How can a small protein cover a surface where greasy side chains lie beside arginines, histidines and acids? It has to shield the hydrophobic groups from water without leaving the polar ones short of partners. That is the problem posed by our target, a PRD domain-containing protein from Propionibacteriaceae.

Target sequence: MFSQIFDIIEAEYGGPLERESMNVARFVTHLRYFFVRAHTGAQLADDTSTLLAAIRVAHPRADRCARRVRDVLEMRLDQPITEEETAYLTLHIARLSQPGRLT

Starting binder, 92 residues: PTLAESLARHKASVAKHVTAYERLKARKLARIKREKPSPGMAANIIAILDDLYEFLPNNFRKNLRRILARFGITSDEVVDRILRRILREVQQ

Modelled complex:
């Protein structure tokens, strides 16, 4: 499953991810927690449409990628994925695709 | 729109997003206190709040820079000064 997700991200951004980087490790950690939430019926579902919209407007390319990843996850988990989970995925994909800045 | 009108609209947008973040943070912290999820899950929820806390001012700065550039103002020092003023005023 992780390999398929990384293939989608690499296809969107046109290049390989540094699989041993700290940003990829943070992304994998967030995916693992997402799987725990989905498996236990506790997906994020807070109604904060203002913040979700801001993330998606700020990161339209990452949002397109996150929707493709969401579709794979929905098929594999056989359950819908909330808009809140998709927006947080967008934020983390945006971090993967940006040059890291420590400031 | 004038520069003053653009800045007022940006300040209003900043206030809206700061309020939304504070409400989300309060709800998630209250839920953690009530439900006492595993330490790893609680840490992940806190990390999400930290991620949003970092995202918002960077997004505000980016949008403010775009607005000011349309009026010929490109100095990062000026952008940061105006952003700090907006954030201070929103917190009142």
């Amino acid at each position: 499953m992780f390999s398929q997700i990384f293939d989608i991200i690499e296809a969107e951004y046109g290049g390989p991810l540094e699989r041993e980087s700290m940003n990829v490790a943070r992304f994998v950690t967030h995916l693992r927690y997402f799987f725990v939430r989905a498996h236990t019926g506790a997906q994020l579902a807070d109604d904060t449409s203002t913040l979700l919209a801001a993330i998606r407007v700020a990161h339209p390319r990452a949002d397109r990628c996150a929707r493709r990843v969401r579709d794979v996850l929905e098929m594999r988990l056989d359950q819908p994925i909330t808009e809140e989970e998709t927006a947080y995925l967008t934020l983390h994909i945006a971090r993967l695709s940006q040059p890291g800045r420590l400031t | 729109p004038t520069l003053a009108e653009s800045l007022a609209r940006h300040k209003a947008s900043v206030a809206k997003h700061v309020t939304a973040y504070e409400r989300l943070k309060a709800r998630k912290l209250a839920r953690i206190k009530r439900e006492k999820p595993s330490p790893g899950m609680a840490a992940n929820i806190i990390a999400i709040l930290d991620d949003l806390y970092e995202f918002l001012p960077n997004n505000f700065r980016k949008n403010l820079r775009r607005i000011l550039a349309r009026f010929g103002i490109t100095s990062d020092e000026v952008v940061d000064r105006i952003l700090r003023r907006i954030l201070r005023e929103v917190q009142q």

All structures and binding outcomes here come from computation, and none has been measured. Each step changes binder residues in the baseline, the best design so far.

## Step 1: Positions 31, 44 and 54

With lysine in place of Arg31, phenylalanine in place of Asn44 and tyrosine in place of Glu54, is predicted binding tighter or looser? Far looser. In the baseline, Asn44 hydrogen-bonds to target Arg37, Glu54 pairs with target Arg95, and Arg31 grazes target Asp46. Losing polar partners may hurt, but the variant has no reliable modelled placement to check.

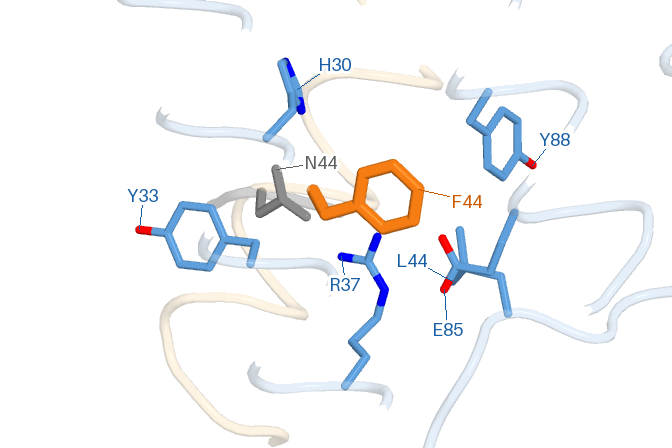
Phenylalanine (orange) in place of Asn44 (gray), overlaid on the baseline near target Tyr33 and Arg37 (blue). Dashes in these pictures mark polar contacts in a single prediction; the text goes by what most predictions agree on, which may be fewer bonds.

## Step 2: Positions 24, 52 and 56

Does isoleucine in place of both Leu24 and Leu52, with tyrosine in place of Leu56, make a stronger predicted binder? No, a much weaker one. All three leucines touch target Leu51, though Leu52 only lightly. The variant docks uncertainly, perhaps because this patch is sensitive to shape.

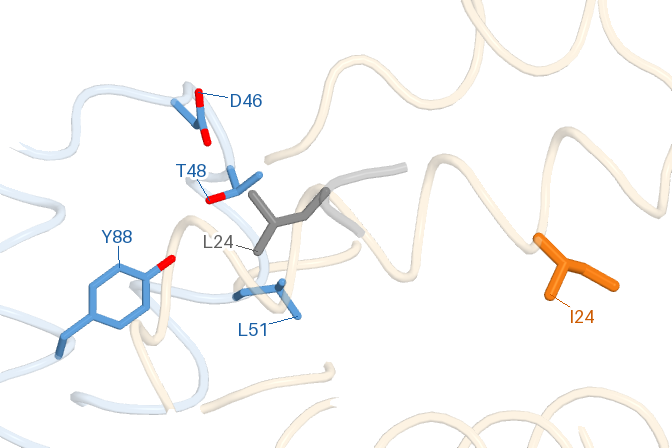
Isoleucine in place of Leu24, overlaid on the baseline near target Thr48 and Leu51.

## Step 3: Position 27

Is predicted affinity lower or higher with methionine in place of Arg27? Much lower. Arg27 only brushes target Asp46, Asp47 and Thr48, yet no convincing complex forms without it. Those contacts hardly explain the loss, though longer-range attraction to the acids might.

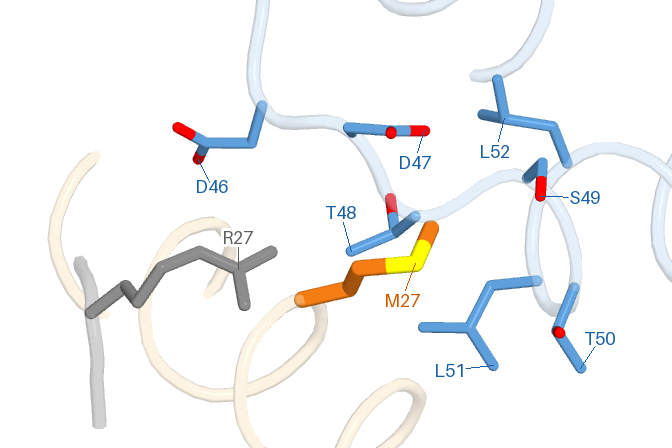
Methionine in place of Arg27, overlaid on the baseline near target Asp46 and Asp47.

## Step 4: Position 20

Which is expected to bind more tightly, the baseline or a variant with phenylalanine in place of Ala20? The baseline, by far. Alanine nestles against target Thr50 and Leu51. The ring keeps Leu51 but trades Thr50 for target Asp47, while binder Leu24 loses target Asp46. Its bulk probably displaces the first helix.

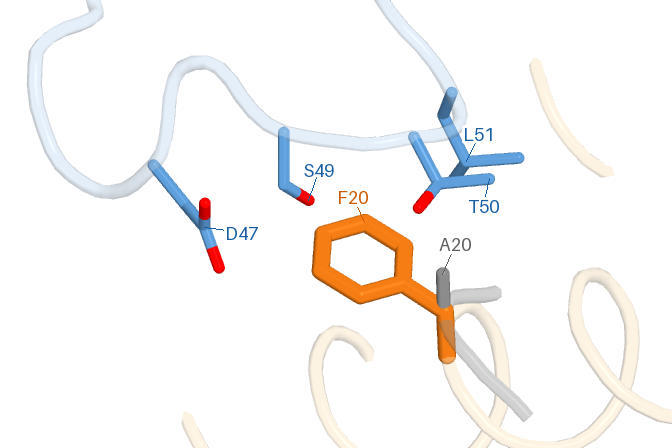
Phenylalanine in place of Ala20, with target Asp47, Thr50 and Leu51.

## Step 5: Positions 17, 41 and 55

Do asparagine in place of His17, leucine in place of Met41 and tyrosine in place of Phe55 leave predicted binding better or worse? Far worse. His17 normally meets target Thr50, Met41 meets target Val36 and Arg37, and Phe55 covers a hydrophobic patch. With the new placement uncertain, we cannot divide the blame.

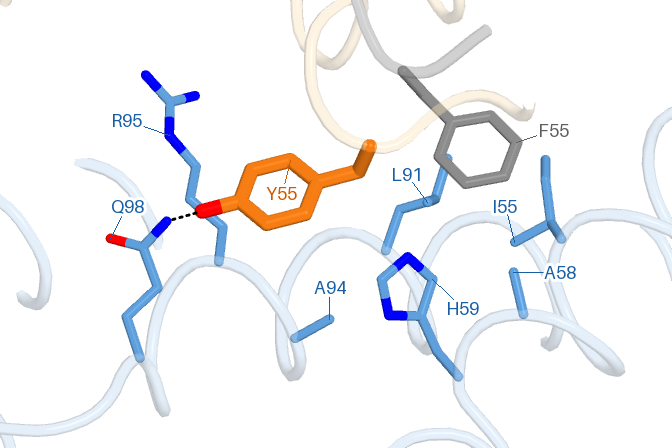
Tyrosine in place of Phe55, with target Ile55, Ala58 and Leu91.

## Step 6: Position 55

With only tyrosine in place of Phe55, does the modelled binder hold on any differently? Yes, it loses much of its hold. Phenylalanine contacts target Ala54, Ile55, Ala58 and Leu91. Tyrosine keeps just Ile55 and Leu91, and binder Ala20 loses target Leu51. A hydroxyl, which costs energy to remove from water, seems unwelcome here.

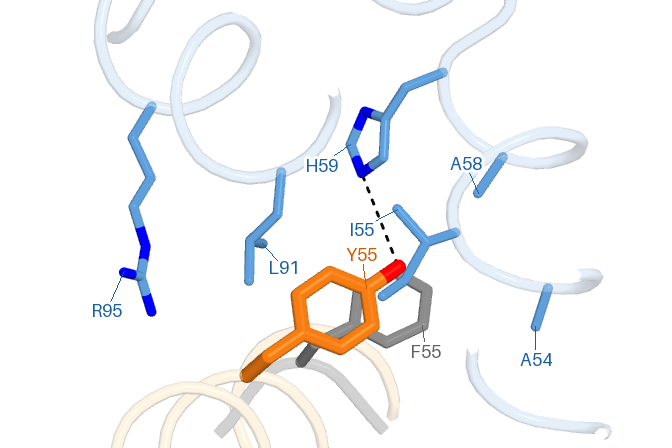
Tyrosine in place of Phe55, with target Ala54, Ile55, Ala58 and Leu91.

## Step 7: Positions 16, 54 and 55

Is computed binding tighter or looser with glutamate in place of Lys16, isoleucine in place of Glu54 and tyrosine in place of Phe55? Far looser, with no dependable docking. The changes reverse a charge beside target Thr50 and remove a partner of target Arg95, though we have seen that the tyrosine alone could suffice.

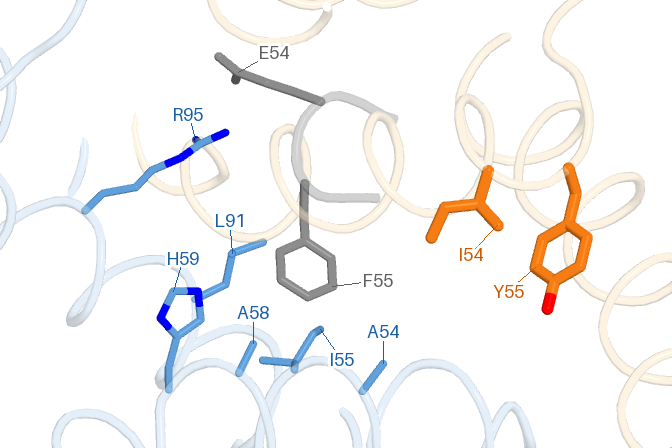
Tyrosine in place of Phe55 and isoleucine in place of Glu54, overlaid on the baseline near target Leu91 and Arg95.

## Step 8: Positions 27, 28 and 44

Do lysine in place of Arg27, alanine in place of Lys28 and leucine in place of Asn44 strengthen predicted binding? No, they weaken it greatly, and the placement becomes unclear. Alanine cannot keep Lys28's salt bridge to target Asp46, nor leucine Asn44's hydrogen bond to target Arg37. Either loss could matter.

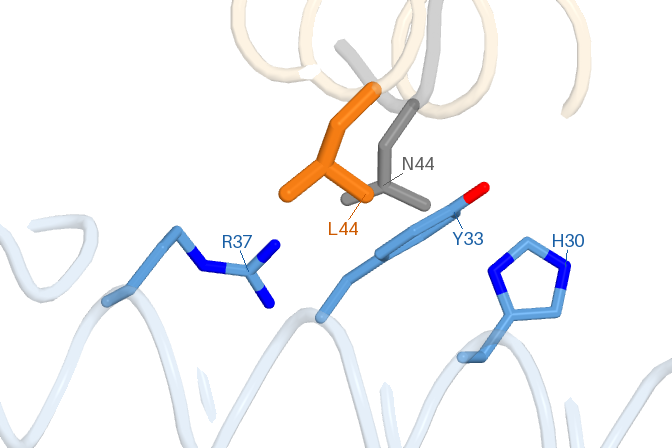
Leucine in place of Asn44, with target His30, Tyr33 and Arg37.

## Step 9: Position 55

Is expected affinity lower or higher with leucine in place of Phe55? Much lower, with no settled complex. Leucine is hydrophobic too, so greasiness seems insufficient. Spanning the patch from target Ala54 to Leu91 may take a broad, flat ring.

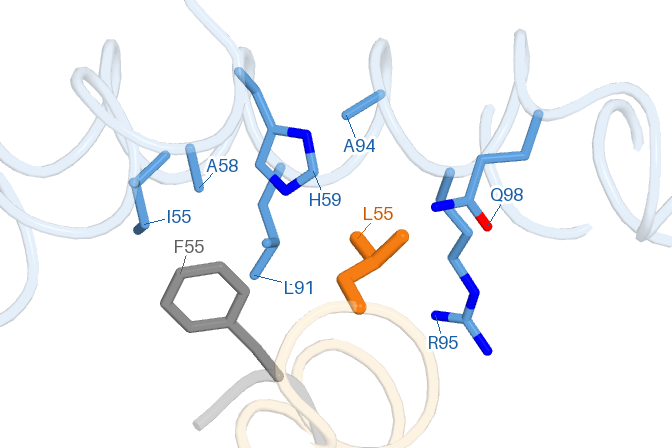
Leucine in place of Phe55, with target Ile55, Ala58 and Leu91.

## Step 10: Positions 44, 52 and 54

Take aspartate in place of Asn44, arginine in place of Leu52 and alanine in place of Glu54: does variant or baseline bind more tightly in the model? The baseline, by a wide margin. Charges arrive beside target Arg37 and near hydrophobic target Leu51, Ile55 and Leu91, while a bridge to target Arg95 goes. Without a trustworthy structure, the cause stays open.

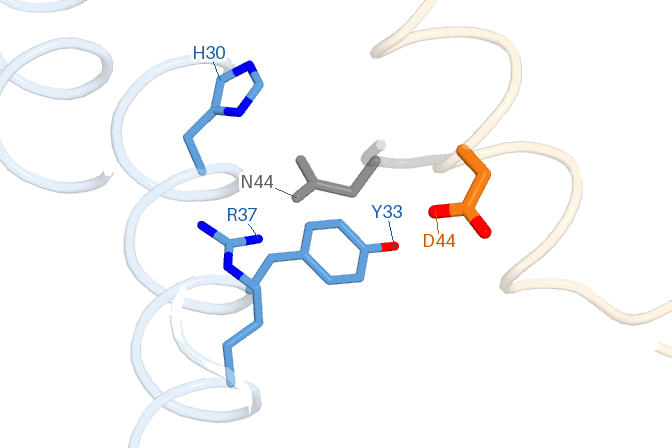
Aspartate in place of Asn44, overlaid on the baseline near target His30, Tyr33 and Arg37.

## Step 11: Position 21

Does methionine in place of Tyr21 leave predicted binding better or worse? Far worse, with no clear docking. Tyr21 only skims target Leu51, so its interface contacts do not explain this.

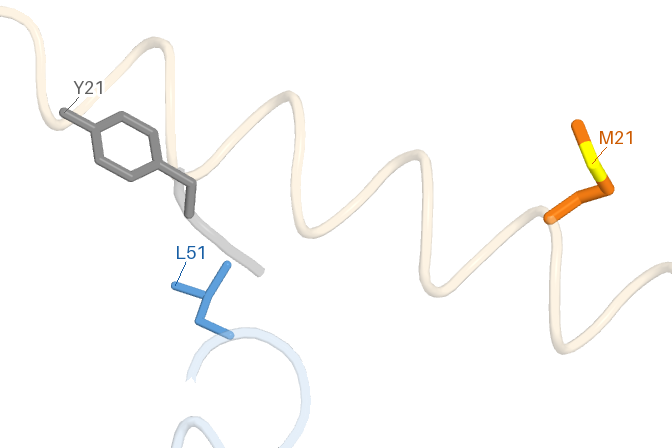
Methionine in place of Tyr21, overlaid on the baseline near target Leu51.

## Step 12: Positions 27, 47 and 54

With threonine in place of Arg27, tyrosine in place of Ala47 and tryptophan in place of Glu54, does the predicted grip change? Yes, it slackens greatly, leaving the placement unresolved. Arg27 has already proved sensitive, tyrosine may crowd target His30, and tryptophan cannot form a salt bridge with target Arg95.

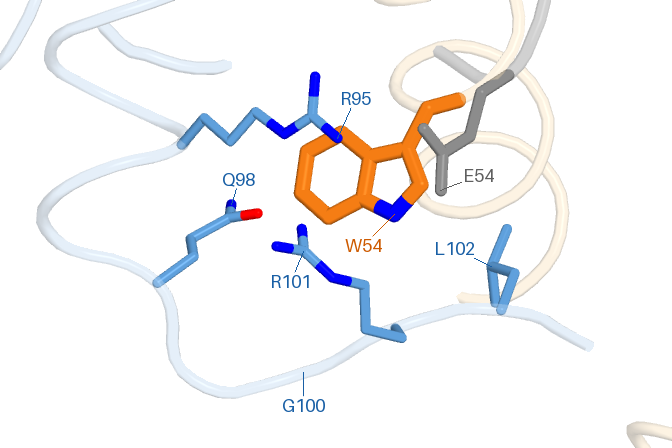
Tryptophan in place of Glu54, with target Arg95 and Gln98.

## Step 13: Position 51

Does serine in place of Asp51 give a tighter or looser modelled binder? A far looser one, without a reliable placement. Asp51 forms salt bridges with target Arg26 and Arg95 and hydrogen-bonds to target His92. Short, neutral serine presumably cannot sustain that network.

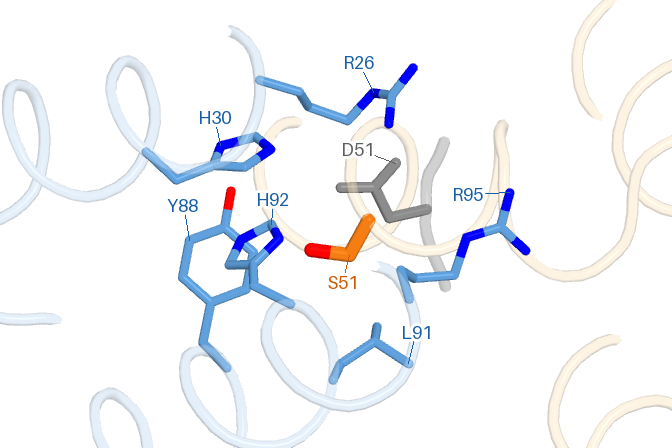
Serine in place of Asp51, with target Arg26, His92 and Arg95.

## Step 14: Positions 44, 55 and 59

Is predicted binding stronger with lysine in place of Asn44, tryptophan in place of Phe55 and isoleucine in place of Asn59? No, much weaker. Lysine may repel target Arg37, and tryptophan may overfill the patch by target Ala58, which Asn59 grazes. No credible complex emerges to test either idea.

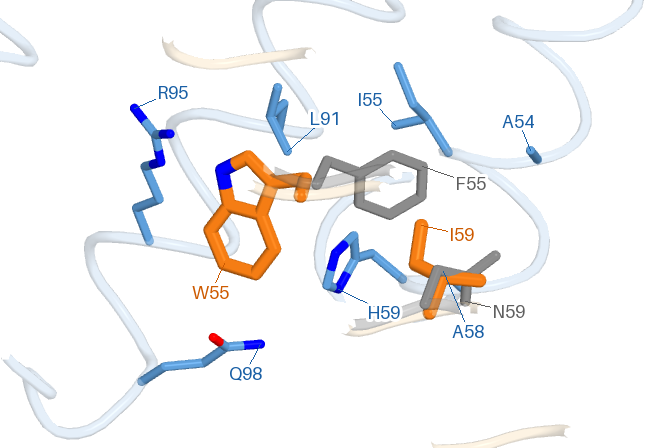
Tryptophan in place of Phe55 and isoleucine in place of Asn59, overlaid on the baseline near target Ala58 and Leu91.

## Step 15: Position 48

Is predicted affinity lower or higher with serine in place of Ile48? Higher. Isoleucine rests against target Leu44 and Tyr88, and serine keeps only Tyr88. Binder Lys28 gains a salt bridge to target Glu84 and binder Phe55 reaches target His59, although binder Asp51 loses its packing against target Arg95. A smaller side chain may let the helices settle more comfortably. This variant becomes the baseline.

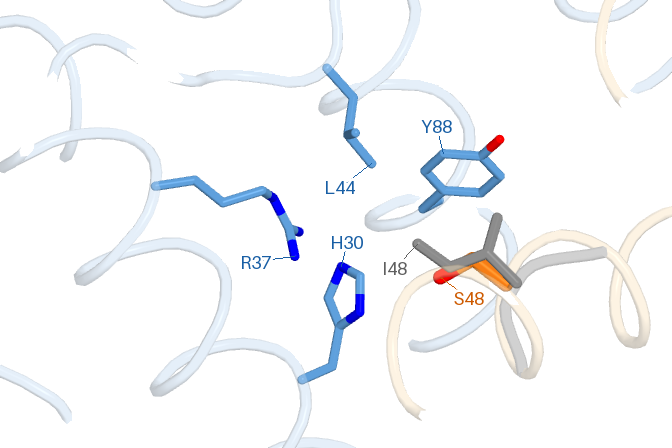
Serine in place of Ile48, with target His30, Leu44 and Tyr88.

## Step 16: Positions 17, 28 and 55

Given glutamine in place of His17, proline in place of Lys28 and leucine in place of Phe55, is variant or baseline expected to bind more tightly? The baseline, by far. Proline removes bridges to target Asp46 and Glu84 and may break the helix, while this leucine has already fared badly alone. The variant's own contacts are uncertain.

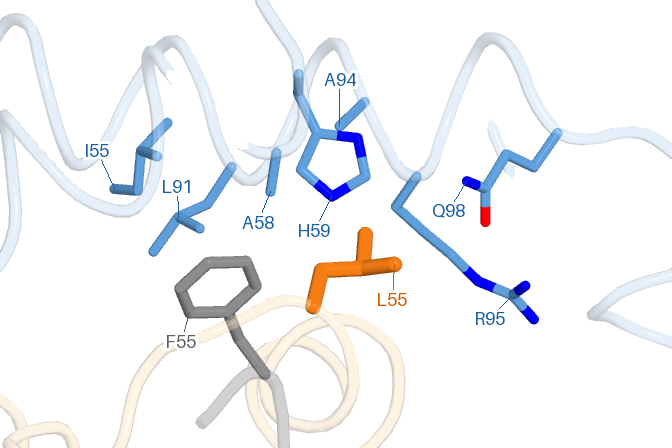
Leucine in place of Phe55, with target Ile55, His59 and Leu91.

## Step 17: Positions 6, 44 and 57

Do alanine in place of Ser6, aspartate in place of Asn44 and leucine in place of Pro57 leave predicted binding better or worse? Far better. Asp44 stays against target Tyr33, turns the hydrogen bond with target Arg37 into a salt bridge, and hydrogen-bonds to target His30, as binder Ser48 now does too. Binder Glu54 loses its bridge to target Arg95, and binder Leu24 leaves target Asp46.

Positions 6 and 57 make no lasting target contact, but their new residues may stabilize the helices. No change earns sole credit, especially as the same aspartate appears in step 10's losing combination. All three join Ser48 in the baseline.

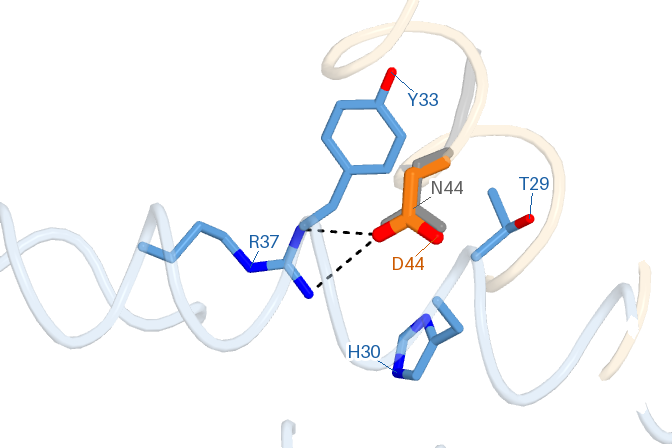
Aspartate in place of Asn44, with target His30, Tyr33 and Arg37.

## Step 18: Positions 41, 44 and 56

With leucine in place of Met41, tryptophan in place of Asp44 and isoleucine in place of Leu56, does the modelled binder hold on differently? Yes, far more weakly, with no assured placement. Tryptophan removes the charge facing target Arg37, while the other changes may disturb packing at target Val36 and Leu51.

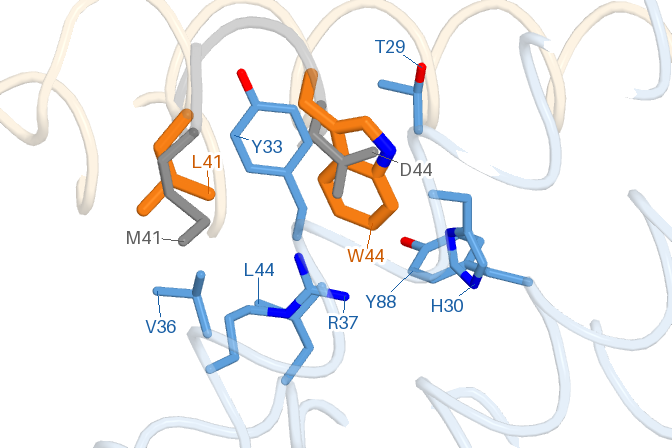
Tryptophan in place of Asp44 and leucine in place of Met41, with target His30, Tyr33, Val36 and Arg37.

## What does this target want?

The best design comes from step 17 and carries Ala6, Asp44, Ser48 and Leu57. It has a confidently modelled interface and is predicted to bind far better than the start.

Its sequence: PTLAEALARHKASVAKHVTAYERLKARKLARIKREKPSPGMAADIIASLDDLYEFLLNNFRKNLRRILARFGITSDEVVDRILRRILREVQQ

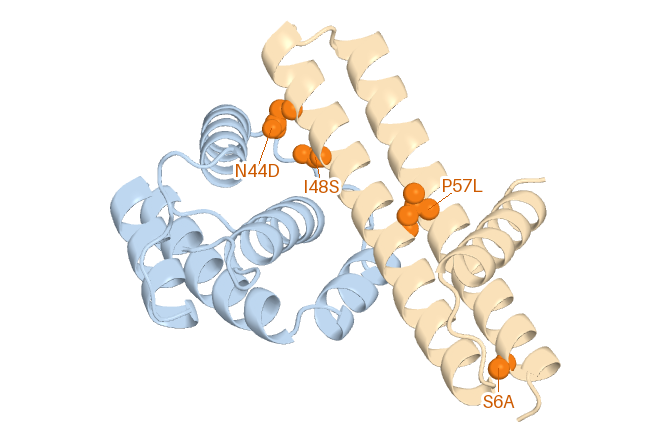
The final complex, with the target pale blue, the binder pale orange and the changed side chains as orange spheres.

On the binder's second helix, the predictions favor aspartate at 51 for target Arg26 and Arg95, and phenylalanine at 55 for the hydrophobic patch. They prefer small, polar serine to isoleucine at 48 and, alongside Ala6 and Leu57, favor aspartate at 44 facing target His30 and Arg37. Met41, Leu52 and Leu56 supply hydrophobic packing, though none is tested alone.

On the first helix, they favor small alanine at 20, tyrosine at 21 and positive side chains at 27 and 28 near the target's acids, with Lys28 tested only in combinations. They argue against bulk at 20, methionine at 21 or 27, losing the acid at 51, and even such close substitutes as tyrosine or leucine at 55.